The target was the dinitrogenase iron-molybdenum cofactor biosynthesis protein from Eubacteriales.

Target sequence: MKIAIPSEGKELGSPVCRFFGRTSFFIIADTDTLEFQVLDNDASAAQGGAGVKAAQTVADSGVQAVVTFHCGENAAEVLEGADIKLYKAVAGTIAELIEKYKNGVLQELTEIHPGYHDHG

Starting nanobody sequence, numbered sequentially: QVQLVESGGGLVQPGGSLRLSCAASGIILSDYYPGWYRQAPGKQRELVARSVTESFSFYADSVKGRFTISRDNDKSTVYLQMNSLKPEDTAVYYCNILRKKAGPEWSSTSWGQGTQVTVSS

Modelled complex:
Amino acid sequence: MKIAIPSEGKELGSPVCRFFGRTSFFIIADTDTLEFQVLDNDASAAQGGAGVKAAQTVADSGVQAVVTFHCGENAAEVLEGADIKLYKAVAGTIAELIEKYKNGVLQELTEIHPGYHDHG
Amino acid sequence: QVQLVESGGGLVQPGGSLRLSCAASGIILSDYYPGWYRQAPGKQRELVARSVTESFSFYADSVKGRFTISRDNDKSTVYLQMNSLKPEDTAVYYCNILRKKAGPEWSSTSWGQGTQVTVSS
């Protein structure tokens, strides 16, 4: 199964980024093997709509879930429209979050924040 | 060219121990995340252990507390210490490495031929 996590860096040891739309990188990981890709997030420099643009990039990568601290309403609509589930991140590294996802200990992200889509 | 050669398998009684080795040539091992997989007859290959940071390694639940992954970067060798072996640990064991510096391409690399571990009385 593939998941996406906004990341401050390009390695599995990198911290999870607290921003979805403005993160510099997404790490796309296979939860069974820990194989991964790093996608540069072009939306991080966008003049507007960063959350929606980031969500489109993530949906195109073929993941089944996103682990993030926050997600704007319009970004969430893009992801949910692609059958991508949203889970609440906790502080830690990418590798630690992959393990928590695999163990089923992450809560679903149910609070969607309108302010994030207004600032992109 | 990357080459991975596993060794150290064999026949062992339940409760016994084995230490597997993987000689990794053609790379600088410190630039990678080494791991061990296994494949039992009739089952899909599964990740057993992966070394990620100095303080974090992943282990399958079935082997936690019994197996330890380690490495010697100077010898370009990855190890799997397997203790308290059980019949369900019987499998072909493969080492593999992932690039730490991945991009749009996936981090995975080549596989070795594997080494057989058989746990039987």
């Amino acid at each position: 199964m593939k998941i996406a996590i906004p990341s401050e860096g390009k390695e599995l040891g990198s911290p999870v980024c607290r921003f979805f739309g403005r993160t510099s990188f997404f790490i796309i990981a296979d939860t069974d093997t820990l194989e991964f890709q790093v996608l540069d997030n072009d939306a991080s420099a966008a003049q507007g709509g960063a959350g929606v643009k980031a969500a489109q990039t993530v949906a195109d990568s073929g993941v089944q879930a996103v682990v993030t601290f926050h997600c704007g309403e319009n970004a969430a609509e893009v992801l949910e429209g692609a059958d991508i589930k949203l889970y609440k991140a906790v502080a830690g590294t990418i590798a630690e979050l992959i393990e928590k996802y695999k163990n089923g200990v992450l809560q679903e992200l149910t609070e969607i924040h309108p302010g994030y889509h207004d600032h992109g | 060219q990357v080459q991975l050669v596993e060794s150290g398998g064999g026949l062992v009684q339940p409760g016994g121990s084995l230490r597997l080795s993987c000689a990794a040539s053609g790379i600088i091992l410190s630039d990678y995340y080494p791991g061990w997989y296994r494949q039992a007859p009739g089952k899909q290959r599964e990740l057993v252990a992966r070394s990620v940071t100095e303080s974090f390694s992943f282990y399958a639940d079935s082997v936690k507390g019994r197996f330890t992954i380690s490495r010697d970067n100077d010898k370009s060798t990855v190890y799997l210490q397997m203790n308290s072996l059980k019949p369900e640990d019987t499998a072909v064991y493969y080492c593999n490495i992932l690039r730490k510096k991945a991009g749009p391409e996936w981090s995975s690399t080549s596989w070795g031929q594997g080494t057989q571990v058989t746990v039987s009385s």

All structures and binding outcomes described here were predicted, and none was tested by experiment.

The first variant carried Y33→F in CDR1. The tyrosine lay against target L12 and F36 and hydrogen-bonded to the L12 backbone. Upon this mutation, the complex was predicted to form far less readily. No reliable binding geometry emerged, but since phenylalanine lacks only the hydroxyl, the lost hydrogen bond was the likely cause. The starting design remained the running best.

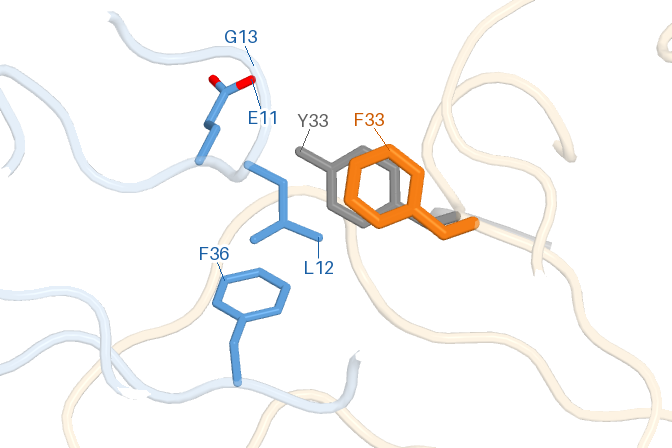
Y33→F, with the old side chain in gray, the new one in orange, and target E11, L12, G13 and F36 in blue. Throughout, dashed lines are the polar contacts of just the one model drawn; the text goes by what most predictions agree on, which may be fewer bonds.

S108→F altered a CDR3 serine that had no consistent contact with the target. The mutation was neutral for predicted binding and was not kept. The new ring rested on target E35, apparently an unrewarding partner for a nonpolar group.

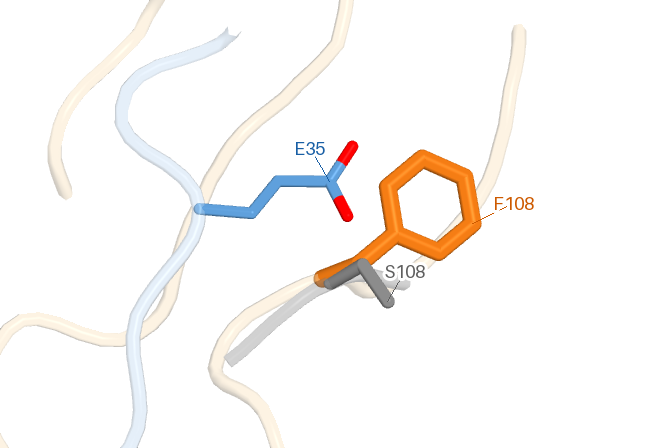
S108→F beside target E35.

Also in CDR3, E105→A shortened a glutamate that only grazed target F36 and Q37. Binding was expected to hold, and the running best stood. Alanine was equally peripheral, suggesting that the charge was dispensable. Elsewhere, binder L98 gained contact with target F36, while binder Y37 lost its hydrogen bond and packing with target T33.

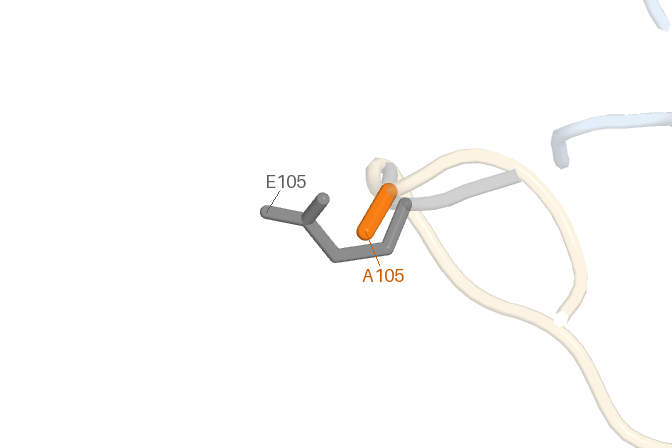
E105→A, with no target residue near enough to be drawn.

P104→G replaced a CDR3 proline whose backbone hydrogen-bonded to target Q37. The predicted outcome was essentially no change in affinity, and proline was retained. Glycine made the same bond, so the rigid ring seemed unnecessary for it.

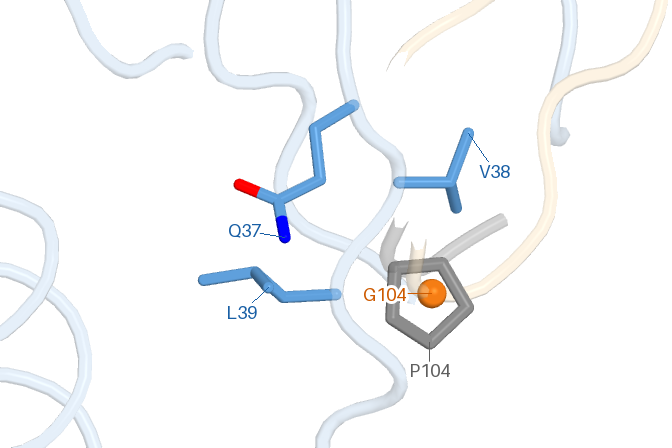
P104→G with target Q37, V38 and L39.

The next variant combined F56→R and F58→D in CDR2 with K100→R in CDR3. Binder F56 covered A95, E96 and E99 on a target helix, and binder F58 touched target L34, E99 and K102. The lysine only brushed target K10, E11 and F36. Predicted binding resembled that of the running best, and the set was not adopted. R56 touched only target E96, and D58 put a negative charge near target E99. R100, however, formed a salt bridge with target E11, which binder K101 also contacted, and binder A102 gained a backbone hydrogen bond to target K10. Gains at this target loop may have offset losses at the helix.

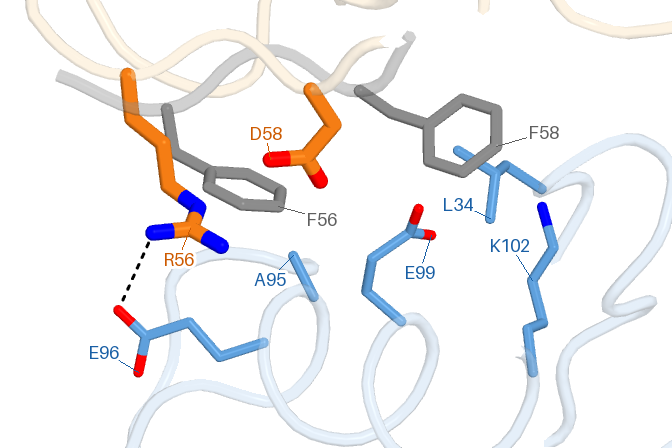
F58→D and F56→R with target L34, A95, E96, E99 and K102.

Y33→F was then combined with F58→L and W106→E. The first two sites made the contacts already described, while W106 in CDR3 spread across target strand residues K2, I28, E35, F36 and Q37. With these mutations, the modelled complex formed far less readily and had no dependable arrangement. Trading a broad aromatic surface for a carboxylate was plausibly costly, but Y33→F had caused a large loss alone, so the other two mutations could not be judged.

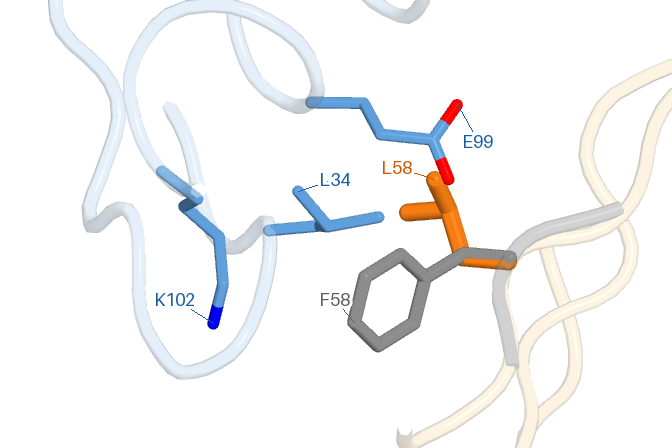
F58→L, overlaid on the earlier design's pose, with target L34, E99 and K102.

A102→L enlarged a CDR3 alanine that sat against target F36. This was strongly unfavorable for predicted binding. Leucine lost that contact and merely skimmed target K10 and V38, probably because the space beside the aromatic ring suited a methyl group but not a bulky branched chain.

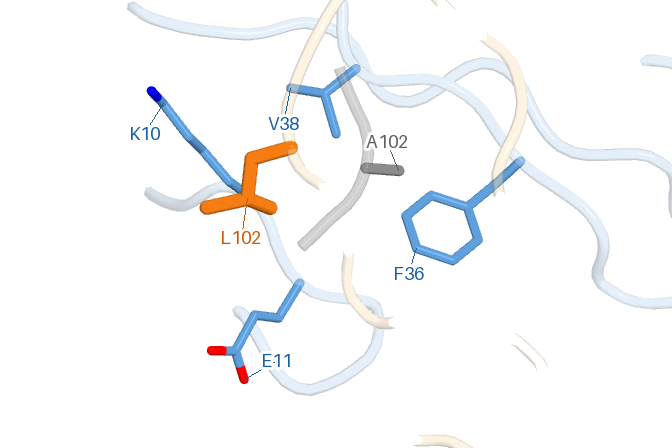
A102→L with target K10, E11, F36 and V38.

R99→F replaced a CDR3 arginine in marginal contact with target F36. Binding was expected to rise, and this variant became the running best. The phenylalanine itself hardly reached the target, but neighboring binder L98 now packed against target F36, while binder Y37 ceased to pack against target T33. The benefit may therefore have been indirect, through the way the loop settled.

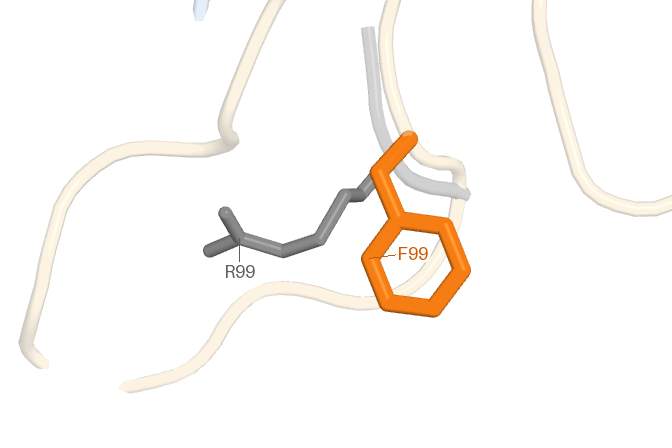
R99→F, with no target residue within drawing range.

On this background, A102→S, E105→I and S107→I were introduced together in CDR3. The alanine touched target F36, and the glutamate lay at the edge of the interface. S107 both packed against target F36 and hydrogen-bonded to its backbone through main chain and side chain. The predicted outcome was a large loss of affinity. S102 had no lasting contact, I105 met target Q37, and I107 met target E35. The backbone bonds to target V38 and F36 passed from binder G103 and S107 to P104 and W106, and the tryptophan lost target K2. This suggested a poorer alignment of CDR3 along the target strand, although no single mutation could be blamed.

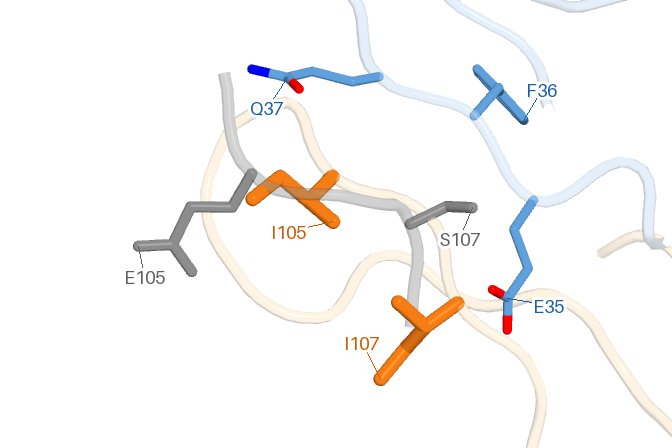
S107→I and E105→I with target E35, F36 and Q37.

Y33→S put a short hydroxyl-bearing side chain in place of the tyrosine that engaged target L12 and F36. Predicted binding trailed far behind that of the running best. Serine made no stable contact, and binder L98 lost target F36. New contacts from binder K101 and A102 to target E11 and K10 evidently did not compensate. A hydroxyl seemed of little use without the ring that carried it to the target.

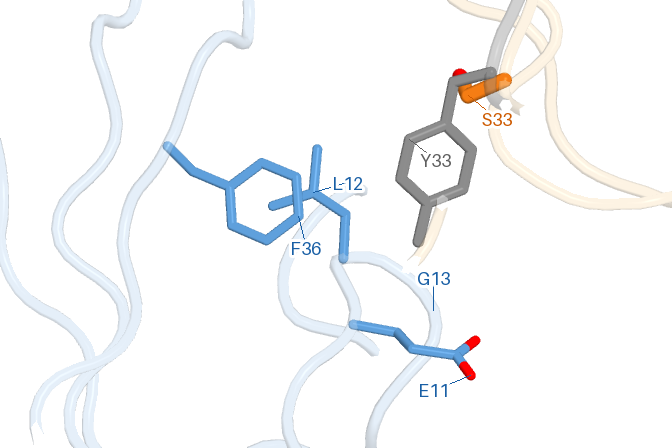
Y33→S with target E11, L12, G13 and F36.

E105→L revisited the CDR3 glutamate that lightly touched target F36 and Q37. Upon this mutation, the complex was predicted to form much less readily. Leucine touched the same residues just as lightly, so the contacts did not explain the loss. Alanine had been tolerated, albeit before R99→F, which argued against removal of the charge as the sole cause.

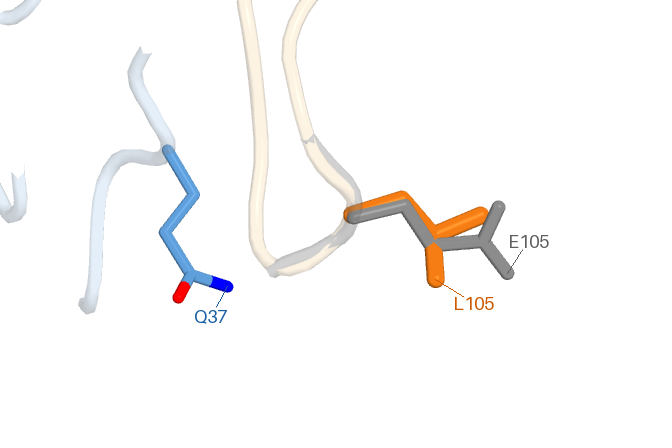
E105→L beside target Q37.

S107→A removed the hydroxyl through which this CDR3 side chain bonded to the backbone of target F36. The mutation was favorable for predicted binding and joined R99→F in the running best. Alanine preserved both the main-chain hydrogen bond and the packing with target F36. A buried hydroxyl must give up its bonds to water, and this one may not have repaid that cost.

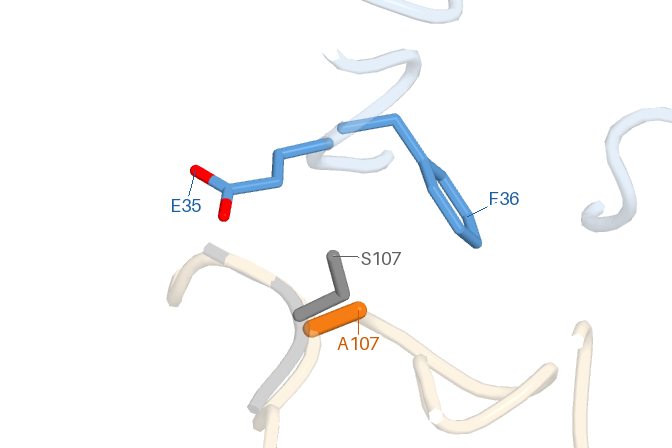
S107→A with target E35 and F36.

The next variant combined E54→D and F58→V in CDR2 with F99→S in CDR3. E54 had no persistent contact, F58 lay against target L34, E99 and K102, and binder F99 scarcely reached target F36. Binding was expected to rise, and all three mutations entered the running best. V58 kept target L34 and E99 but released K102, while D54 and S99 stayed as peripheral as their predecessors. The contacts offered no clear reason for the gain, and no mutation was isolated. An aromatic ring was evidently not required at binder position 58 or 99 in this combination.

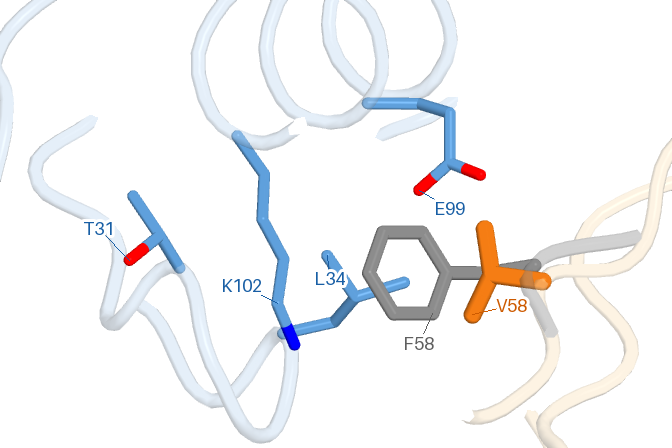
F58→V with target T31, L34, E99 and K102.

V52→E placed a charge in CDR2, where valine nestled against target L12 and A95. The predicted outcome was a steep fall in affinity, and the variant could not be placed on the target with confidence. These nonpolar partners probably offered a carboxylate nothing in exchange for its lost hydration.

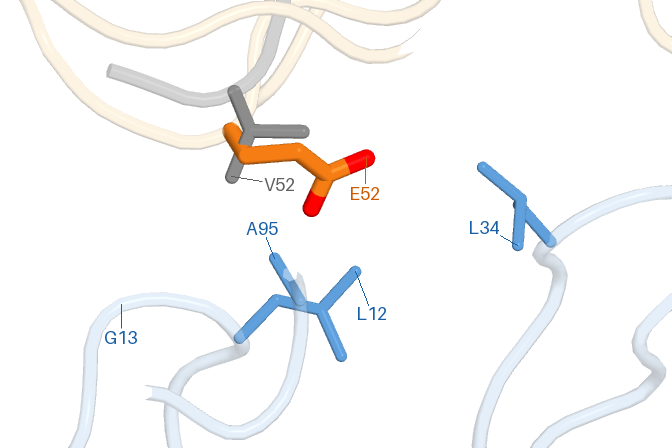
V52→E with target L12, G13, L34 and A95.

Y33→V substituted a compact hydrophobic residue for the tyrosine spanning target L12 and F36. Computed binding fell far short of that of the running best. Valine did not consistently reach the target, although binder K100 and K101 now touched target E11 and binder A102 touched target Q37. Together with the phenylalanine and serine variants, this implied that the site needed both the reach of the ring and its hydroxyl.

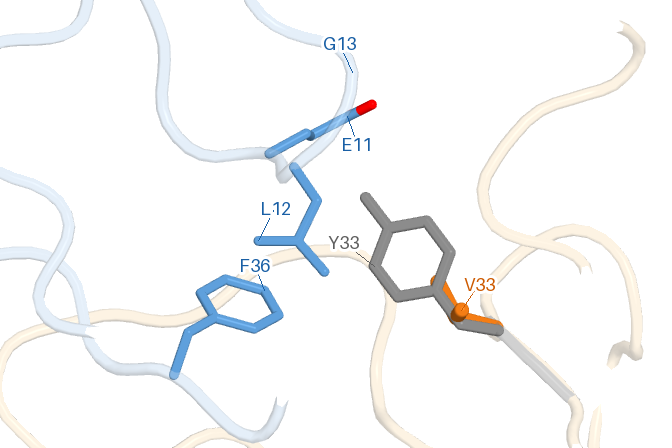
Y33→V with target E11, L12, G13 and F36.

R50→Q changed a CDR2 arginine that hydrogen-bonded to the backbone of target T33 and lay along target L34. With glutamine, the modelled complex formed far less readily, and no trustworthy structure was obtained. The shorter, neutral side chain may have been unable to supply both interactions with this target loop.

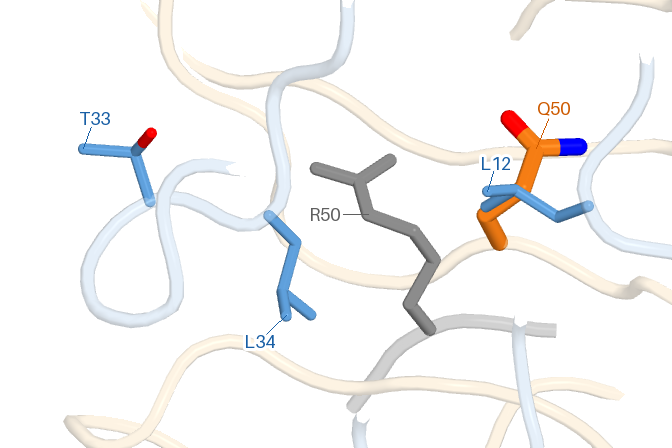
R50→Q with target L12, T33 and L34.

V58→T introduced a hydroxyl where the CDR2 valine contacted target L34 and E99. The mutation was neutral for predicted binding, and valine was kept. The similarly shaped threonine still touched target L34 and now hydrogen-bonded to target E99, apparently an even exchange for the packing it replaced.

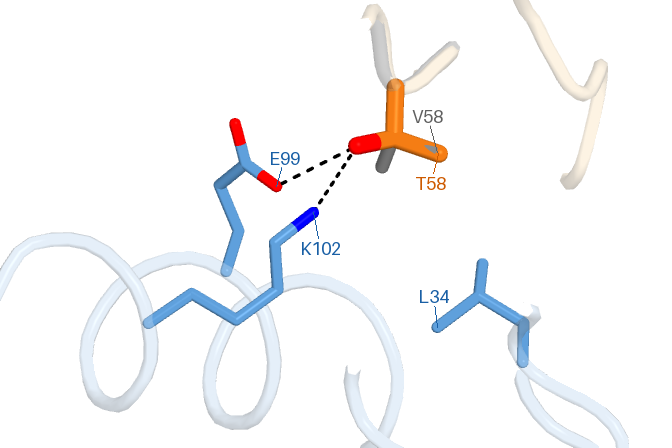
V58→T with target L34, E99 and K102.

The best design overall carried E54→D, F58→V, R99→S and S107→A. Its interface was modelled with confidence, and its predicted binding was far better than that of the starting nanobody.

Final sequence: QVQLVESGGGLVQPGGSLRLSCAASGIILSDYYPGWYRQAPGKQRELVARSVTDSFSVYADSVKGRFTISRDNDKSTVYLQMNSLKPEDTAVYYCNILSKKAGPEWASTSWGQGTQVTVSS

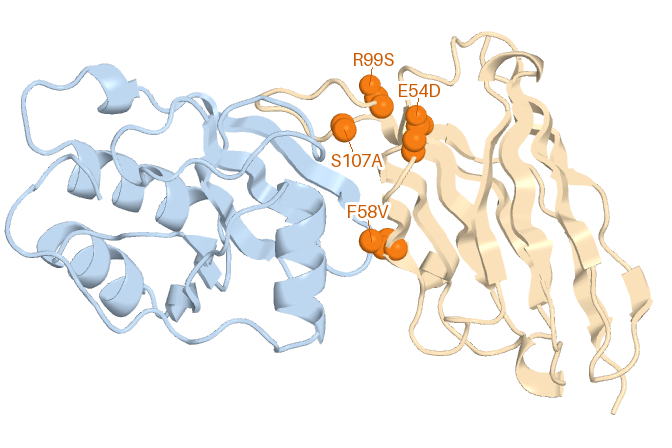
The final complex, with the target in pale blue, the binder in pale orange, and side chains that differ from the start as orange spheres.

Taken together, the predictions favored a binder that paired its CDR3 backbone, through positions 103, 104 and 107, with the target strand from F36 to V38. Alanines at binder positions 102 and 107 suited the space around target F36, while binder W106 covered the adjoining surface, although it was never mutated alone. On the target loops, the predictions favored binder Y33 and R50, whose long side chains combined packing with hydrogen bonds to the target backbone, and nonpolar V52 against target L12 and A95. At the target helix, binder F56 provided packing and framework K64 formed a salt bridge with target E99, though neither was tested individually. Binder position 58 accepted valine or threonine, and position 104 accepted glycine. The changes to avoid were replacing Y33, shortening R50, placing an acidic residue at 52, and introducing leucine at 102 or 105.